The target is HPr, a phosphocarrier protein of the bacterial phosphotransferase system, from Succinivibrionaceae. The site consists of an exposed strand and the helix beside it, which a 73-residue minibinder meets with a strand and helix of its own.

Target sequence: MSLEMDIEINGKHGLHVRPCASLVKICNSDPEVKVKIRNTSENSPYVDGKSMMQVSTLRASYGQTLHFVIDGNNATQMAERIAEFLSRLD

Starting binder sequence: MNPENVPTPTISLRITDDDGEVSEQDLIVRFDRKTLRMEEDARIYKSSPEEDALRASIFRRVHRALVANVRAQ

This is the structural model for those sequences.
């Protein structure tokens, strides 16, 4: 299954170091699911959602949009976890 | 616009099934911090039962997360 998802960042501090680590932990929660991410507002390249070093380069600010490409049998569960987490950024 | 009624977040979904069929939906939610109610304004371009179920699940999870944020403050 292949799933693409766009999420607008609603946290006033954006995707800083702490939420980056949490997102990477979520992406690593299922080894059978691949996650690629880019910041479309910055026209960034895709990064590996399982790599803290790569995810930290997204630098998504309030109001910017992240694009996710999620592949695997449990891709829908991964999308749910990511959407839930990003909706509650402060 | 009243900050307490500002929509959060805007989510777009695209699912390609095993047969190569593509469904596409936009989910826009508006959350009221005073009443803890949330409204959905979904735009469905091409539906599938799987994408409909995912949209509903994301709505429920996001609503729960936003309620928890308000109650933690």
């Amino acid at each position: 299954m292949s799933l693409e998802m766009d999420i607008e960042i609603n946290g006033k501090h954006g995707l800083h170091v702490r939420p980056c680590a949490s997102l990477v932990k979520i992406c690593n929660s299922d080894p059978e699911v691949k996650v690629k991410i880019r910041n479309t507002s910055e026209n960034s390249p895709y990064v590996d959602g399982k790599s803290m070093m790569q995810v930290s380069t997204l630098r998504a600010s309030y109001g910017q949009t992240l694009h996710f490409v999620i592949d695997g049998n449990n891709a829908t569960q991964m999308a749910e976890r990511i959407a839930e987490f990003l909706s509650r950024l402060d | 616009m009243n900050p307490e009624n500002v929509p959060t977040p805007t989510i777009s979904l695209r699912i390609t099934d095993d047969d190569g069929e593509v469904s596409e939906q936009d989910l826009i939610v508006r959350f009221d911090r005073k009443t803890l109610r949330m409204e959905e304004d979904a735009r469905i371009y091409k539906s599938s039962p799987e994408e409909d179920a995912l949209r509903a699940s994301i709505f429920r999870r996001v609503h729960r997360a936003l309620v928890a944020n308000v109650r933690a403050q």

All structures and binding changes here come from computational prediction rather than laboratory measurement. Each design makes substitutions in the working design, the best binder so far, and is compared with it. Residues belong to the binder unless marked as the target's.

## Design 1: helix position 69

What does N69K do?

Result: It is predicted to be neutral and is not kept. N69 only grazes target R88, while lysine hydrogen-bonds to the backbone of target N10 and L89. R64 and A65 gain contacts with target E84, but I58 leaves target A83, which may offset the gains.

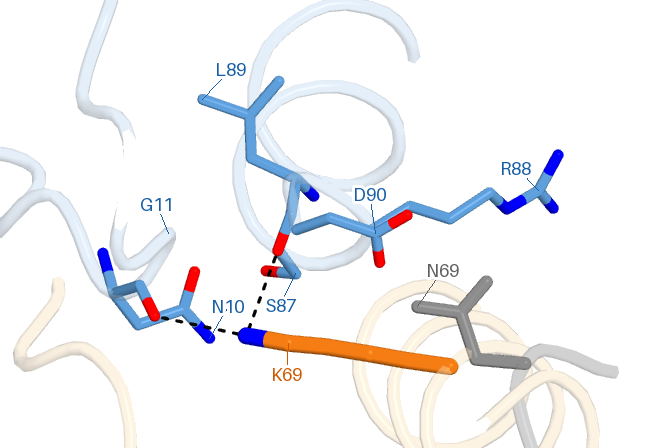
N69K near target N10 and S87 to D90, with the old side chain gray, the new one orange and target residues blue. Only one of the repeated predictions is pictured each time, with dashes for its possible hydrogen bonds; a bond that most other predictions lack is treated as absent in the text.

## Design 2: two tyrosines

How does R61Y + N69Y fare?

Result: The pair underperforms badly in silico and is dropped. No reliable pose emerges. Losing the salt bridges from R61 to target E80 and E84 is a plausible cause, though neither substitution is tested alone.

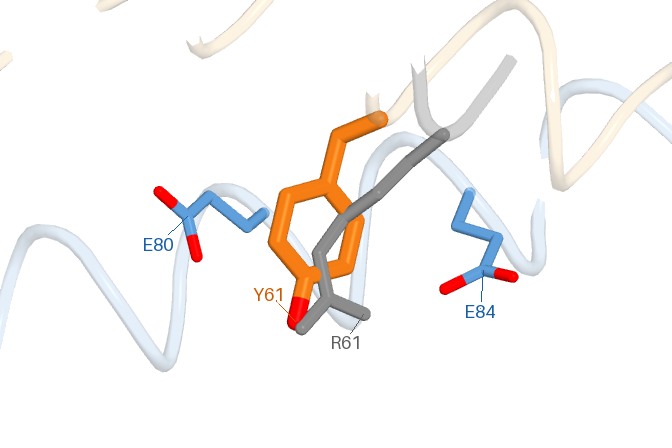
R61Y laid onto the earlier pose, beside target E80 and E84.

## Design 3: proline in the strand

What follows from S12P?

Result: Computed binding falls sharply, with no dependable pose, so serine stays. S12 pairs backbone to backbone with target D6. Proline lacks an amide hydrogen and fits strands poorly, so it probably disrupts that pairing.

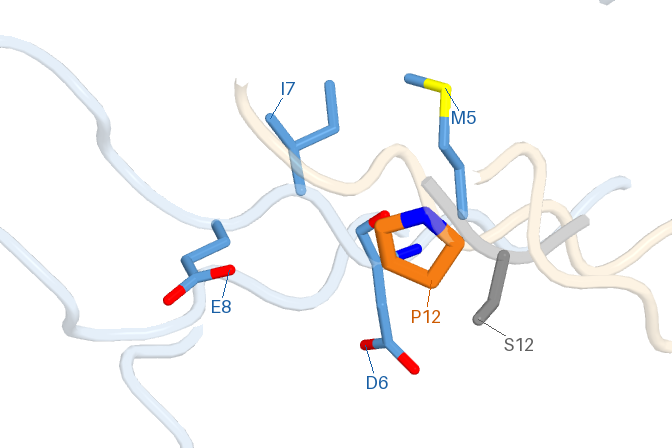
S12P laid onto the earlier pose, alongside target M5 to E8.

## Design 4: helix position 62

Does V62L change the prediction?

Result: It is predicted to be deleterious and is set aside. V62 rests against target S87, whereas the variant cannot be placed with confidence. The longer leucine may crowd the space between the helices.

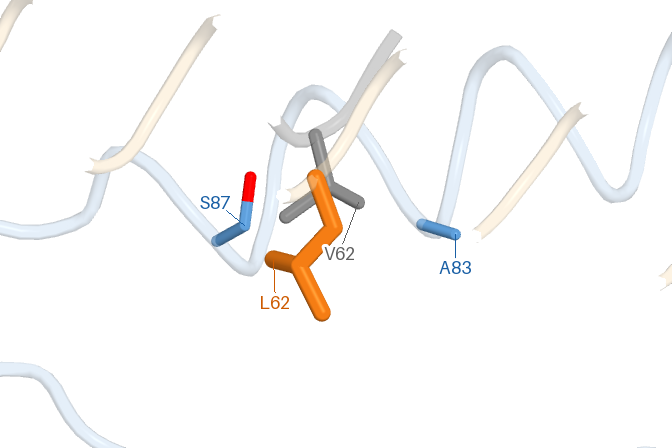
V62L with target A83 and S87.

## Design 5: leucine in the strand

What happens with S12L?

Result: This design ranks far below the working design in silico and is discarded. Its pose is uncertain. Leucine could still make the backbone hydrogen bond to target D6, so the contacts leave the loss unexplained.

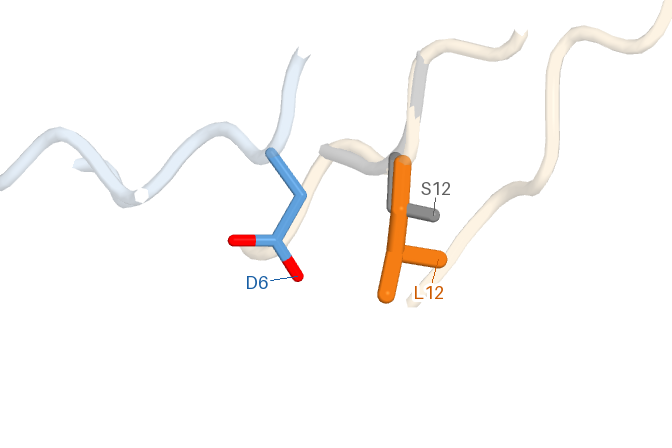
S12L opposite target D6.

## Design 6: strand position 9

How does P9M compare?

Result: Computed binding rises sharply, and P9M enters the working design. Proline only brushes target N10, but methionine nestles against target I7, L86 and S87, and T8 gains a backbone hydrogen bond to target N10. The flexible, nonpolar side chain seems to fill space between the target's strand and helix. Removing proline may also free the backbone.

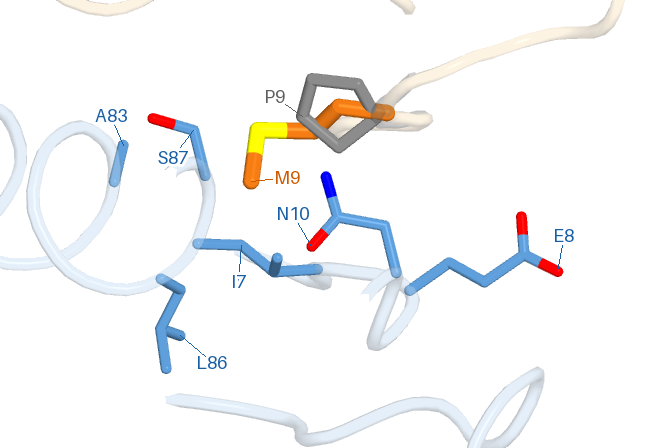
P9M among target I7, N10, A83, L86 and S87.

## Design 7: two aromatic rings

What is the effect of E50Y + N69W?

Result: The pair underperforms in silico and is not kept. Tyrosine lies against target M1 and T76, which E50 hardly reaches. Tryptophan finds no stable partner, where N69 grazes target R88, and A65 loses its contact with that same residue. Either substitution could be responsible.

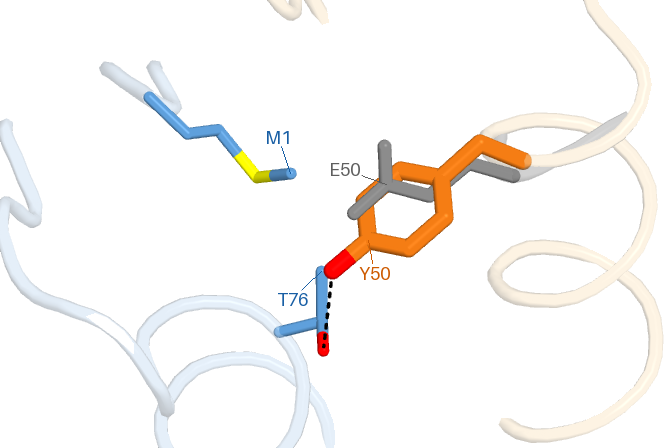
E50Y beside target M1 and T76.

## Design 8: position 69 revisited

What does N69K do with M9 present?

Result: It is predicted to be beneficial and joins the working design. In place of asparagine's glancing contact, lysine hydrogen-bonds to the backbone of target R88 and forms a salt bridge with target D90. That bridge is absent in design 1, which suggests that M9 helps position this end of the interface.

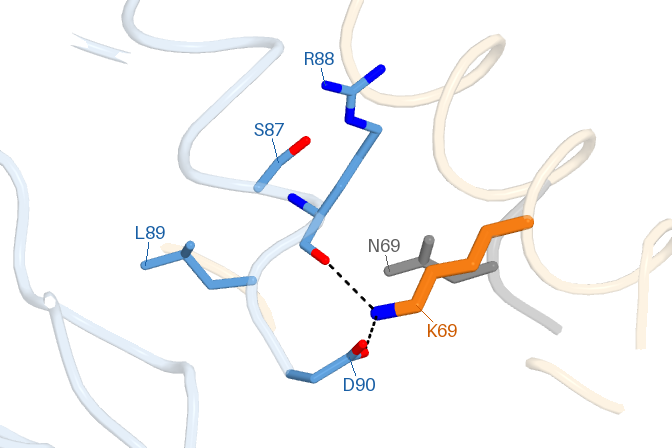
N69K with target S87, R88, L89 and D90.

## Design 9: strand position 15

How does I15S fare?

Result: Computed binding drops steeply, so isoleucine stays. I15 covers target M1 and L3, which the small, polar serine scarcely reaches. Lost nonpolar packing is the likely cause, and M9, R14 and D18 lose contacts too.

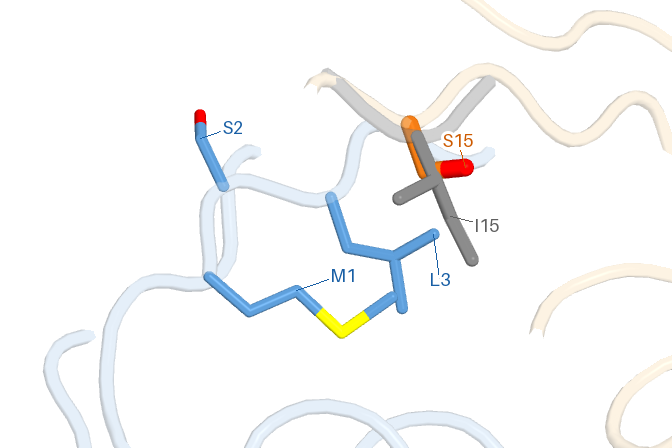
I15S facing target M1, S2 and L3.

## Design 10: helix position 57

What follows from S57G?

Result: The prediction is essentially unchanged, and serine is retained. Glycine gives up the hydrogen bond and packing with target E80, while I15 and L54 lose some packing. The serine's hydrogen bond appears dispensable.

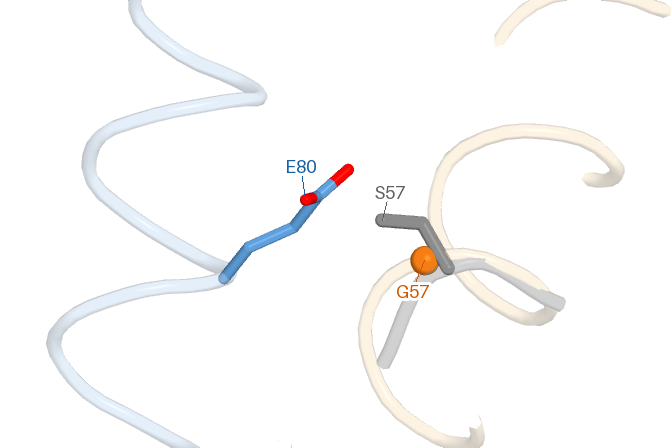
S57G next to target E80.

## Design 11: helix position 58

Does I58L make a difference?

Result: It is predicted to be neutral and is not adopted. Leucine keeps the contact with target E80 but loses target A83. M9 also loses some packing, and T10 its pairing with target E8. The contacts do not explain why this costs so little.

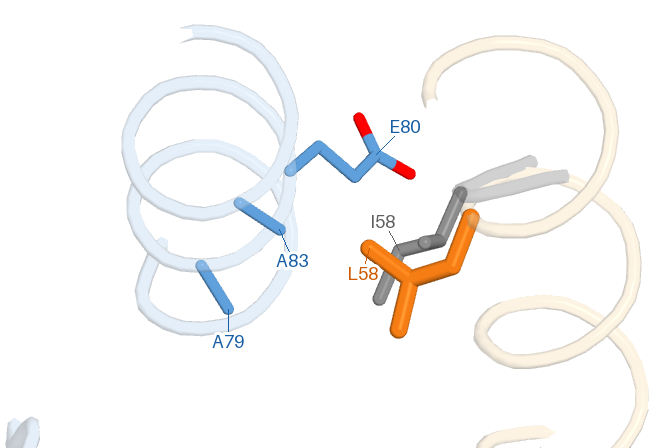
I58L with target A79, E80 and A83.

## Design 12: strand position 14

What happens with R14K?

Result: Computed binding holds level, so arginine stays. Lysine preserves the backbone pairing and packing with target E4 and adds a salt bridge to it. Both side chains are long and positive, which may make them interchangeable here.

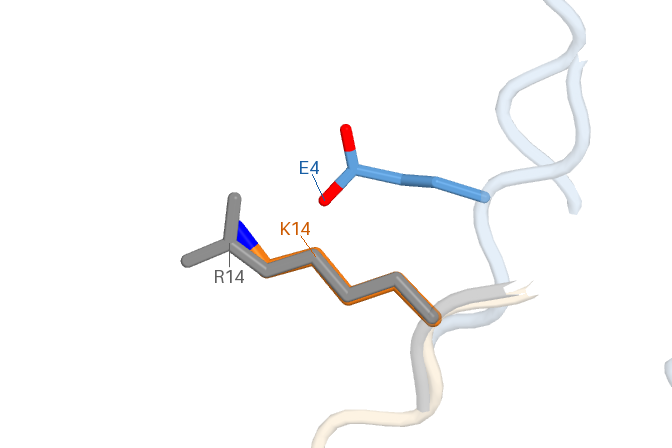
R14K opposite target E4.

## Design 13: helix position 54

How does L54Q compare?

Result: It is predicted to be strongly deleterious and is dropped. L54 touches target L3, T76 and E80, spanning strand and helix, whereas glutamine holds only target T76. Other contacts come and go. A polar amide probably suits this partly nonpolar spot poorly.

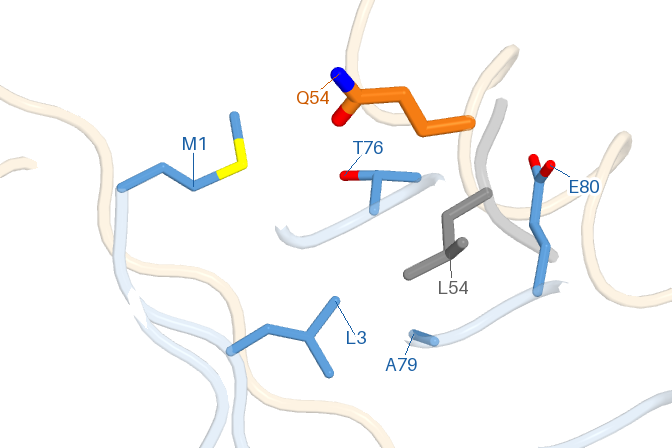
L54Q among target M1, L3, T76, A79 and E80.

## Design 14: positions 16 and 54

What is the effect of T16Y + L54V?

Result: The pair underperforms by a wide margin in silico and is discarded. Tyrosine keeps the backbone bond to target S2 and adds packing with target S2 and E4. The shorter valine loses target L3 and E80, as glutamine does. That parallel points to position 54, although T16Y cannot be ruled out.

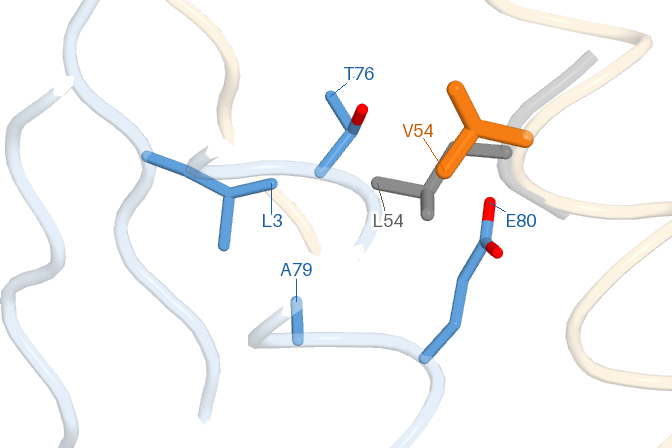
L54V with target L3, T76, A79 and E80.

## Design 15: an amide at position 62

What does V62N do?

Result: Computed binding goes down, and valine remains. Asparagine still meets target S87 and adds a hydrogen bond to the backbone of target E84, but R61 loses its salt bridge to target E80. Since leucine also underperforms, both compact size and nonpolar character may matter.

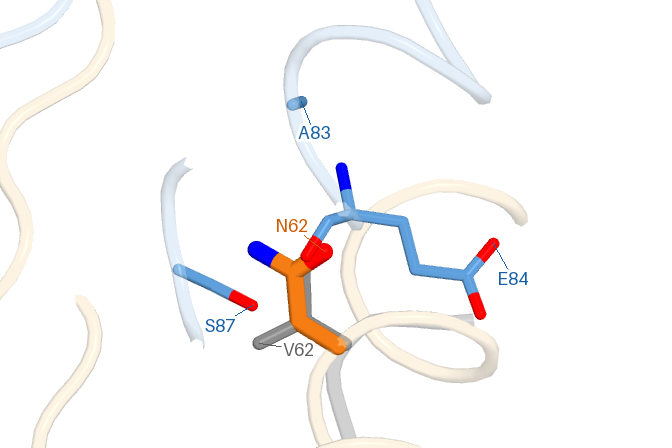
V62N near target A83, E84 and S87.

## Design 16: strand position 10

How does T10K fare?

Result: It roughly ties the working design in silico and is not kept. The backbone bond to target E8 persists, and lysine adds packing there without a salt bridge. This position seems to contribute mainly through its backbone.

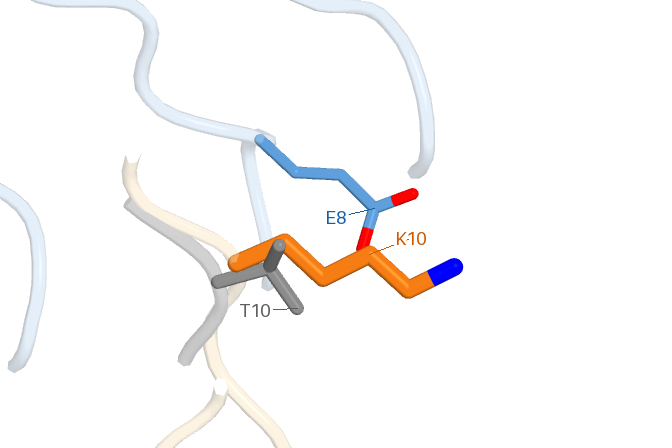
T10K opposite target E8.

## Design 17: helix position 65

What follows from A65H?

Result: A large loss of binding is predicted, so alanine stays. A65 sits against target R88. Histidine touches target E84 as well, but K69 loses its hydrogen bond to the backbone of target R88. The bulky ring may disturb a close fit.

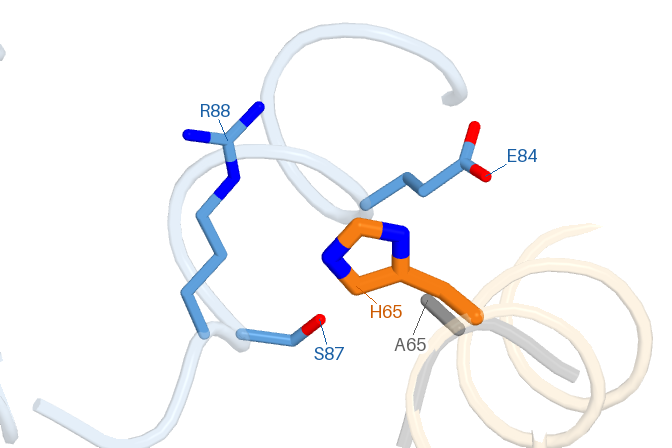
A65H beside target E84, S87 and R88.

## Design 18: positions 7 and 15

What happens with P7T + I15L?

Result: The pair outperforms the working design in silico and is kept. P7 has no stable target contact, and threonine only skims target N10. Leucine covers target M1 and L3, as isoleucine does. These small changes do not explain the gain, and neither substitution can be credited alone.

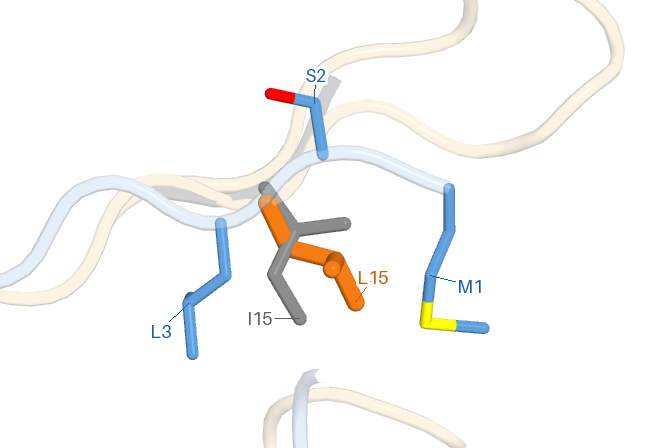
I15L facing target M1, S2 and L3.

## What the target wants

The best design overall is design 18, which carries P7T + P9M + I15L + N69K and far outperforms the start in silico.

Final binder sequence: MNPENVTTMTISLRLTDDDGEVSEQDLIVRFDRKTLRMEEDARIYKSSPEEDALRASIFRRVHRALVAKVRAQ

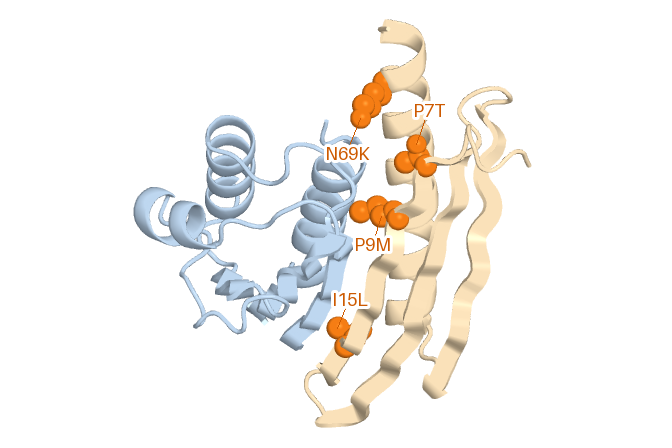
The final complex, with the target pale blue, the binder pale orange and side chains that differ from the start as orange spheres.

The predictions favor an unbroken binder strand whose positions 10, 12, 14 and 16 pair with the backbone of target E8, D6, E4 and S2. Lysine is tolerated at 10 and 14, while serine is strongly preferred to proline or leucine at 12. The alternating positions supply nonpolar packing: methionine at 9 reaches between the target's strand and helix, I11 and L13 lie on target M5, and leucine or isoleucine at 15 covers target M1 and L3.

On the binder helix, the predictions favor leucine at 54, compact valine at 62 and small alanine at 65. They also favor positive charges facing the target's acids, with R61 at target E80 and E84 and, once M9 is present, K69 at target D90. Positions 57 and 58 tolerate the substitutions tried. The changes to avoid, by these predictions, are polar replacements at 15, 54 and 62 and extra bulk at 62 and 65, even when they add contacts.